Side-chain swaps in a nanobody against a bacterial cupin domain protein

Target, a bacterial cupin domain-containing protein: MEAHTFELKTPYLKKGRSHKILAQTDLMNVAIKYYNEGGENTLHAHPTEDHVFIVLDGEATFYNKEGAATVVRKGQGILIPKKWYYWFQNTGGKPLIILRFGASRERGMIARTGTDGKPLSSRSAENKHVDAVPIEGSYWSL

Starting nanobody (VHH): DVQLQESGGGLVQAGGSLRLSCAASGSLLSFNIVGWWRQAPGKEREFVARIFRDGSTDLADSVKGRFTISIDSAENTLALQMNRLKPEDTAVYYCFALNRGWYWGQGTQVTVSS

In silico complex, binder last:
């Protein structure tokens, strides 16, 4: 594997959310995510992967298992350790652009679990997936 | 569908106080967030104050120490107490509620004269 560069850039969306892997190895990944209204996951945990989220634009509110809210604004980040239950939503009233880092020692493991401890797909009905509809020629960038 | 109705707007002198209310067709405690945004003429809509389901509150820096947000669960109303009003507080104030989507009231005008 060789070193490569990437840009913090993603299309603006008319609706929905998007997720683009910018960099990936066996141990870590970096994704840029775009959230309009909706498309958030339900409460879940990652059994083997630590996550860091950094808000690049807009605002996200993260909720823990007890429902406690933590607001993360542009230029701020949050560490979500493996096995920590959370979810988040766009709370800024404008598009949320969020960078996600993931790191784990184990690949090929179950990506997330629900509060019952069972596997939970990001495309499950509980997550209310919303397809991305991009605005032609319009991009968010740093 | 959720309906939100604001009341209590009006004209007030600088330094004065005003209390806004928002009635909801469903339980306010069922939303992840309830609160207030405002929009002055020619400006983008801006956040004012909110209450999260866990009872914690968040206020914009520009209104901290002057505004207070609360829910009366018995009356199912959201209130914004606005003290020491400034001309810069002049705007249409919108009640909002958030679950999976944003629900907005129609707005109430607040005008602060010097």
């Amino acid at each position: 594997m060789e070193a490569h560069t990437f840009e913090l850039k993603t299309p603006y969306l008319k609706k929905g959310r998007s997720h683009k892997i910018l960099a990936q190895t066996d141990l870590m990944n970096v994704a840029i995510k775009y959230y309009n209204e909706g498309g958030e996951n339900t409460l879940h945990a990652h059994p083997t992967e630590d996550h860091v989220f950094i808000v690049l634009d807009g605002e996200a509110t993260f909720y823990n298992k007890e429902g406690a809210a933590t607001v993360v604004r542009k230029g701020q980040g949050i560490l979500i350790p493996k096995k920590w239950y959370y979810w988040f939503q766009n709370t800024g009233g404008k598009p949320l652009i969020i960078l996600r880092f993931g790191a784990s020692r184990e690949r090929g493991m179950i990506a997330r679990t629900g509060t019952d401890g069972k596997p939970l797909s990001s495309r499950s009905a509980e997550n209310k997936h919303v397809d991305a509809v991009p605005i032609e020629g319009s991009y968010w960038s740093l | 569908d959720v309906q939100l109705q604001e009341s209590g707007g009006g004209l007030v002198q600088a330094g004065g106080s005003l209390r806004l209310s928002c009635a909801a067709s469903g339980s306010l405690l069922s939303f992840n967030i309830v609160g207030w945004w405002r929009q002055a003429p020619g400006k983008e809509r801006e956040f004012v104050a909110r209450i999260f389901r866990d009872g914690s509150t968040d206020l914009a820096d520009s209104v901290k120490g002057r505004f207070t947000i609360s829910i009366d669960s018995a009356e199912n109303t959201l209130a914004l107490q606005m003290n020491r009003l400034k001309p810069e507080d002049t705007a249409v104030y919108y009640c909002f509620a958030l679950n999976r989507g944003w629900y907005w009231g129609q707005g109430t005008q607040v005008t602060v004269s010097s």

The site is a stretch of the target's strands (E59, T61, Y63, G67 to A69, V71, R73, W87, Q89, N90) and neighboring loops (E37, G38, E40, T42, E66, T91 to G93, K128). Numbering runs sequentially along each chain, with no antibody scheme. All structures here are predicted, and every binding verdict is computed from them, not measured. Each step modifies the baseline, meaning the best design up to that point, and swaps are always on the binder.

1. What N32→K/L98→Q does, basically, is reduce predicted binding. In CDR1, K32 rests against target W87 just as the asparagine does. In CDR3, L98 gives up its packing on target Q89, and the glutamine hydrogen bonds to the N90 backbone instead. Binder D54 also loses its hydrogen bond to target A69, and binder W102 comes off T91. New polar contacts elsewhere apparently don't compensate, though the cost can't be pinned on either swap.

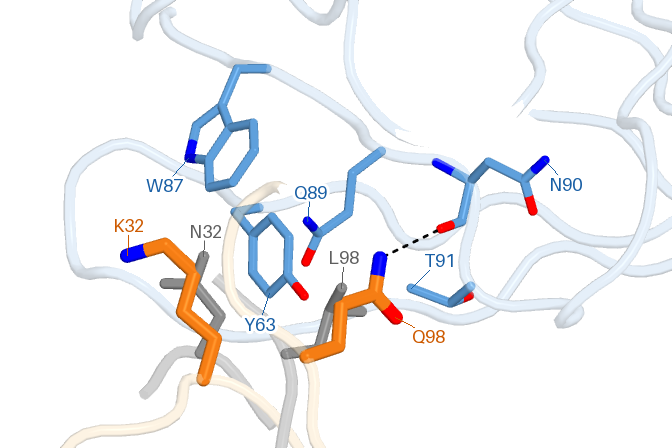
N32→K/L98→Q near target W87, Q89 and N90, with old side chains in gray, new ones in orange and target residues in blue. Here and below, any dashes link polar atoms that lie close in one sampled model; the text counts only contacts that most of the models share.

2. Our model estimates that R50→F sharply diminishes binding. This CDR2 arginine forms a salt bridge with target E59 and a hydrogen bond to the T91 backbone, despite sitting near the like-charged R73. A phenyl ring can supply neither, and the variant finds no reliable placement on the target. Those polar links look like an anchor.

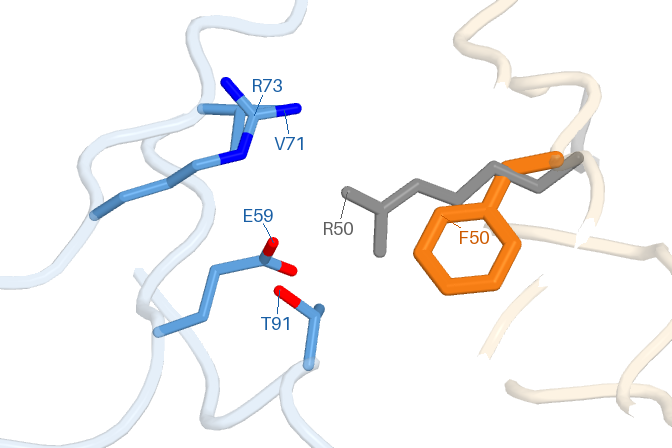
R50→F laid onto the baseline's pose, with target E59, R73 and T91.

3. With I33→M/L98→E, the binder is predicted to underperform the baseline badly. I33 in CDR1 normally leans on target T91, and L98 on Q89. The variant doesn't dock convincingly, so there are no new contacts to read. Burying a carboxylate in place of leucine could be costly, but the methionine may contribute too.

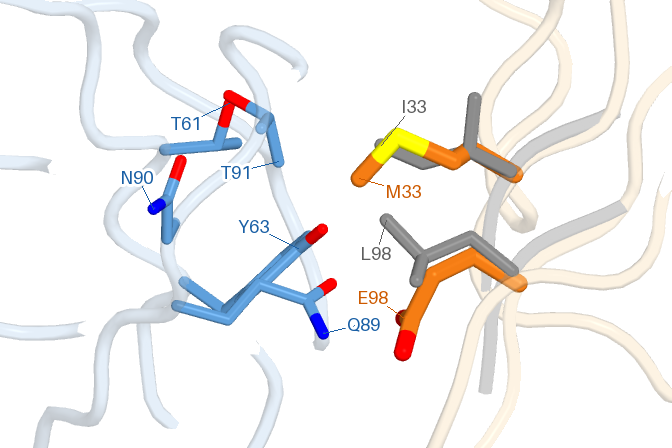
I33→M/L98→E laid onto the baseline's pose, with target Q89, N90 and T91.

4. For the binder carrying L98→Y, the modelled association is strongly disfavored relative to the baseline. Again the pose is uncertain, and this time position 98 alone is responsible. My guess is that the space beside target Q89 accommodates leucine but not a long, rigid ring with a polar tip.

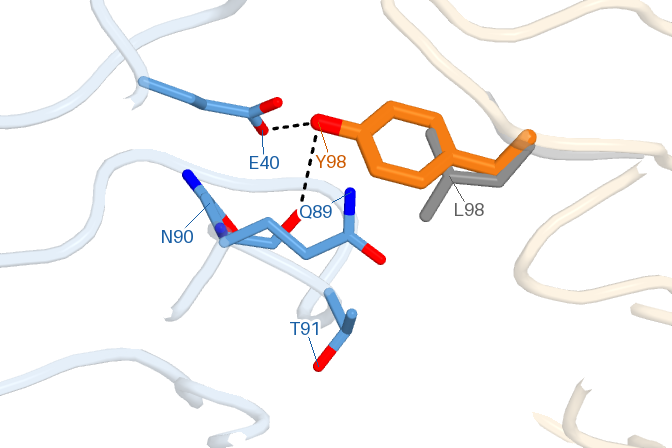
L98→Y with target E40, Q89, N90 and T91.

5. What D54→Q/G101→S does is boost predicted binding. In CDR2, D54 touches target A68 and hydrogen bonds to the A69 backbone, whereas Q54 lies along G67 and A68 without that bond. In CDR3, G101 only grazes target E37, while serine offers the carboxylate a hydrogen bond. Binder L98 slips off Q89. The new bond and the removal of an acid near a fairly acidic surface are both plausible contributors. Both swaps go into the baseline.

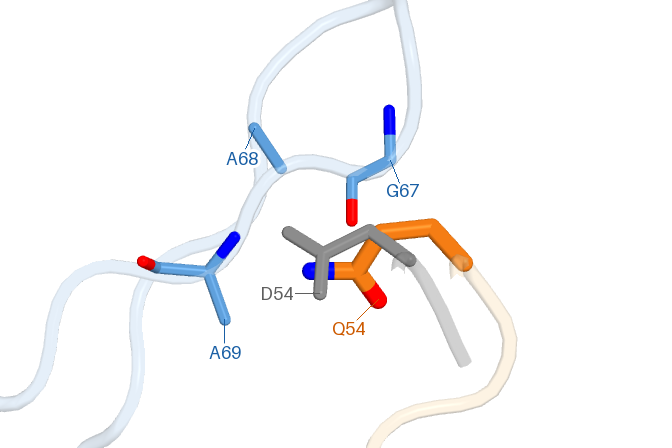
D54→Q with target G67, A68 and A69.

6. The model estimates that F52→M greatly diminishes binding. This CDR2 phenylalanine spreads over target T61, A69 and V71, but methionine reaches only A69. The binder also loses the S101 bond to target E37 and the W102 contact with G93. A flexible chain seems a poor substitute for a flat ring on this strand surface.

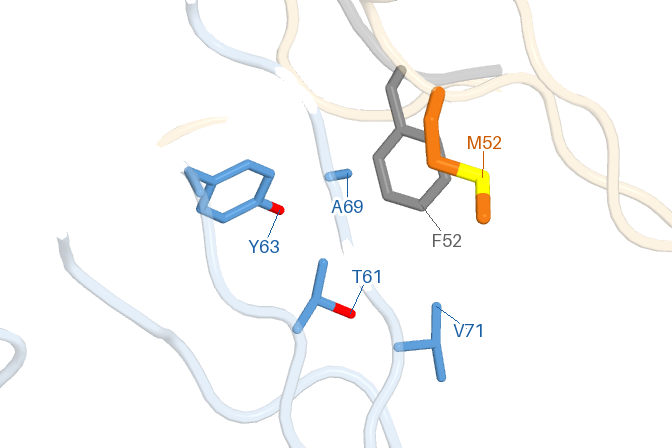
F52→M with target T61, A69 and V71.

7. Assessing S101→D, we get a binder predicted to underperform the baseline. Aspartate gains a salt bridge with target K128 but drops serine's hydrogen bond to E37. Binder F52 loses target T61, and W102 loses G93. An acid is probably unwelcome so close to E37, even with a lysine to pair with.

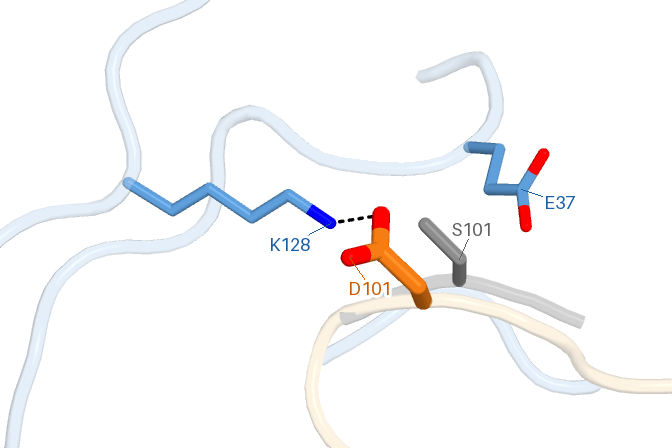
S101→D with target E37 and K128.

8. For the binder carrying D58→H, the computed association is about on par with the baseline. This CDR2 position exchanges a salt bridge with target R73 for packing against V71. Either the salt bridge is worth little or the new contact offsets it. The baseline keeps D58.

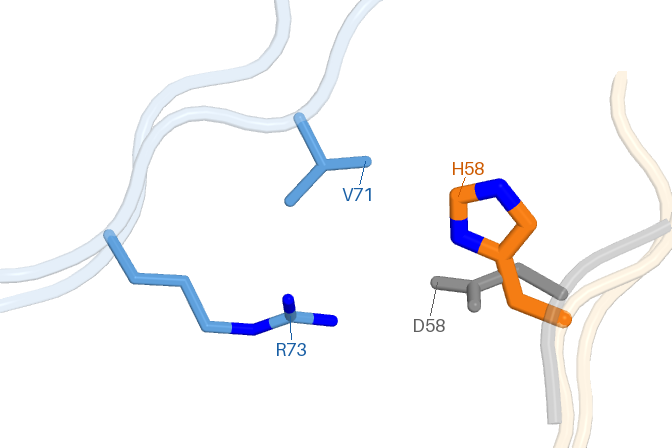
D58→H with target V71 and R73.

9. What N32→S/S101→D does is weaken predicted binding. In the current baseline, N32 hydrogen bonds to target Y63 and Q89 and rests on W87. The shorter serine keeps only the Q89 bond. D101 now sits near the like-charged E37, and binder W102 loses its backbone hydrogen bond to that glutamate. Since S101→D is already unfavorable alone, this says little about S32.

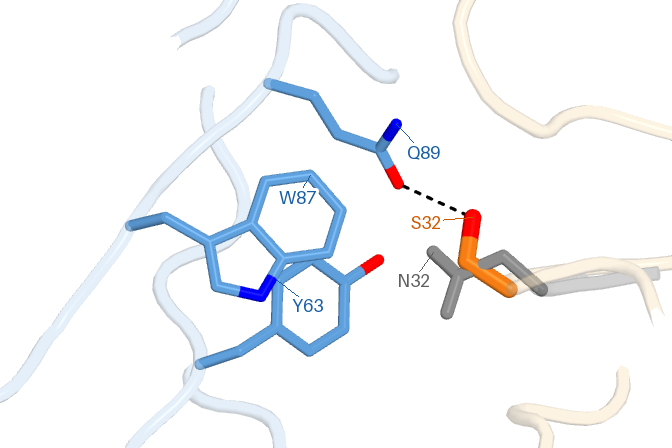
N32→S with target Y63, W87 and Q89.

10. Our model estimates that N32→D/S101→R boosts binding. Aspartate has nearly the shape of asparagine and keeps the target W87 contact and Q89 hydrogen bond, though not the bond to Y63. R101 lies against target E37, replacing serine's hydrogen bond with a long, oppositely charged side chain, and binder L98 picks up T91. Charge complementarity is an appealing explanation, but the credit belongs to the pair. Both swaps are carried forward.

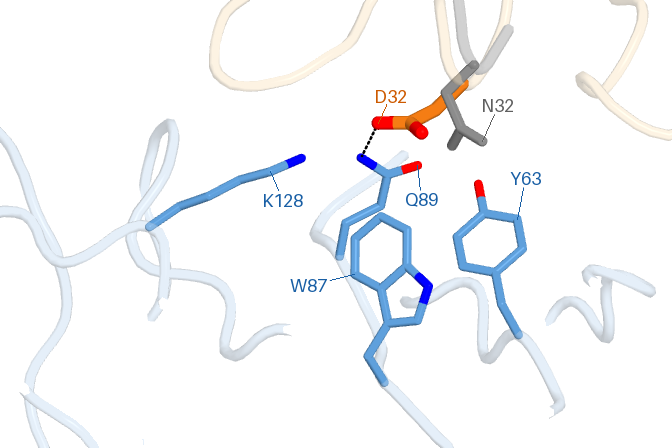
N32→D with target Y63, W87, Q89 and K128.

11. With F52→Y/R101→S, the binder underperforms the baseline in the prediction. Tyrosine keeps the ring's contacts with target T61 and A69 and adds Y63, while S101 goes back to hydrogen bonding with E37. Nothing in those contacts clearly explains the drop. It could come from giving up the arginine's charge, from accommodating the tyrosine hydroxyl, or from both.

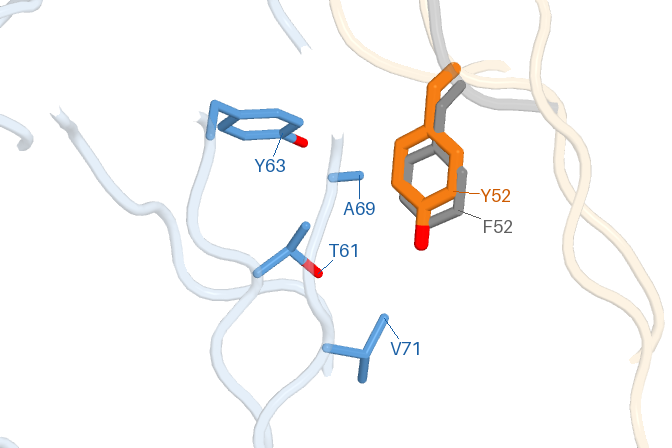
F52→Y with target T61, Y63, A69 and V71.

12. For the binder carrying F52→L, the predicted association is heavily disfavored relative to the baseline. Leucine holds on to target A69 but loses T61, and a new contact between binder R53 and target Y63 doesn't rescue it. Taken with the methionine result, this suggests that hydrophobicity alone isn't enough and that the ring's breadth matters.

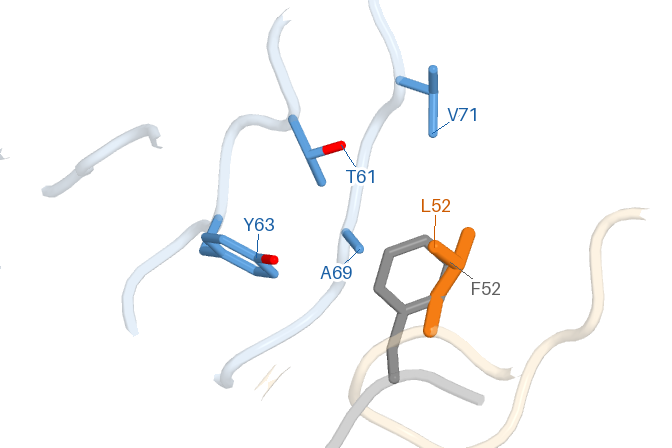
F52→L with target T61, Y63, A69 and V71.

13. What L98→D/R100→K does, basically, is cut predicted binding drastically. In the baseline, L98 sits on target T91, while R100 in CDR3 lies against K128 and makes a backbone-to-backbone hydrogen bond with G38. The variant has no dependable pose. Lysine keeps the charge and could in principle keep the backbone bond, so I suspect the aspartate more, though neither swap is tested alone.

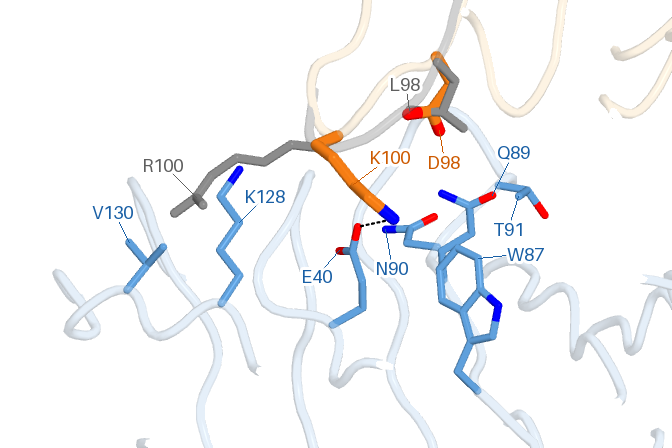
L98→D/R100→K with target Q89, T91 and K128.

14. The model estimates that I33→S improves binding. Isoleucine touches target T91, whereas serine makes no consistent contact with the target at all. The only gain is that binder F52 now reaches target Y63. Perhaps removing a bulky, branched side chain lets its neighbors settle, but the contacts only partly explain the result. S33 joins the baseline.

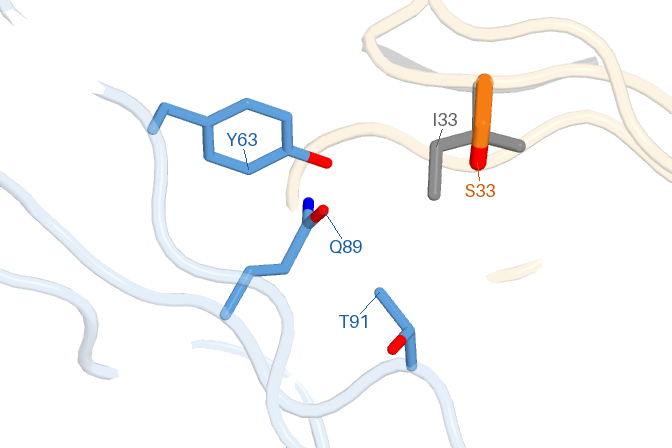
I33→S with target Y63, Q89 and T91.

15. Assessing D58→P/L98→K, we get a binder predicted to fall far short of the baseline. The swaps remove the salt bridge to target R73 and the leucine nestled against Q89 and T91, and no credible complex emerges. Histidine is tolerated at 58 without that salt bridge, so the likelier causes are proline distorting the backbone, a buried charge at 98, or both.

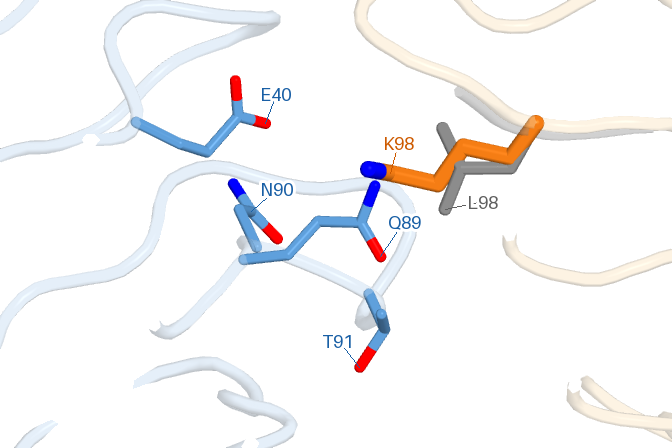
L98→K laid onto the baseline's pose, with target E40, Q89, N90 and T91.

The best design overall is the one from step 14, carrying N32→D/I33→S/D54→Q/G101→R relative to the start. It is predicted to bind far better than the starting nanobody, and its interface is modelled with confidence.

Final sequence: DVQLQESGGGLVQAGGSLRLSCAASGSLLSFDSVGWWRQAPGKEREFVARIFRQGSTDLADSVKGRFTISIDSAENTLALQMNRLKPEDTAVYYCFALNRRWYWGQGTQVTVSS

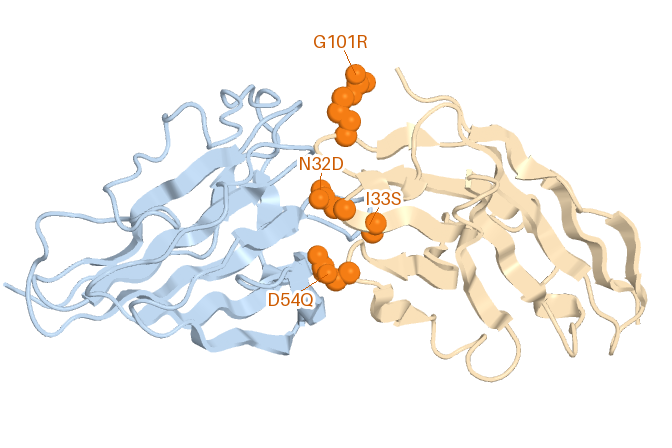
The whole final complex, with the target in pale blue, the binder in pale orange and side chains that differ from the start as orange spheres.

For this target, the predictions favor keeping three binder residues: R50 to pair with target E59 and the T91 backbone, F52 to cover T61, Y63, A69 and V71, and L98 to fit against Q89 and T91. Every variant that replaces L98 fares worse, although only tyrosine is tried alone. The CDR3 backbone at 99, 100 and 102 also hydrogen bonds to target Q89, G38 and E37. Binder W102 and framework W37 cover the T91 to G93 loop, but neither is varied.

Around that core, the predictions favor a small side chain at 33 and a hydrogen bond donor or positive charge at 101, where the final arginine forms a salt bridge with target E37. D32, against target W87 and Q89, and Q54, against G67, suit the best design, but each arrives with a partner swap. Position 58 accepts aspartate or histidine. The changes the models argue against are an aromatic in place of R50, an aliphatic chain at 52, an acid at 101, and a large ring or, probably, a charge at 98.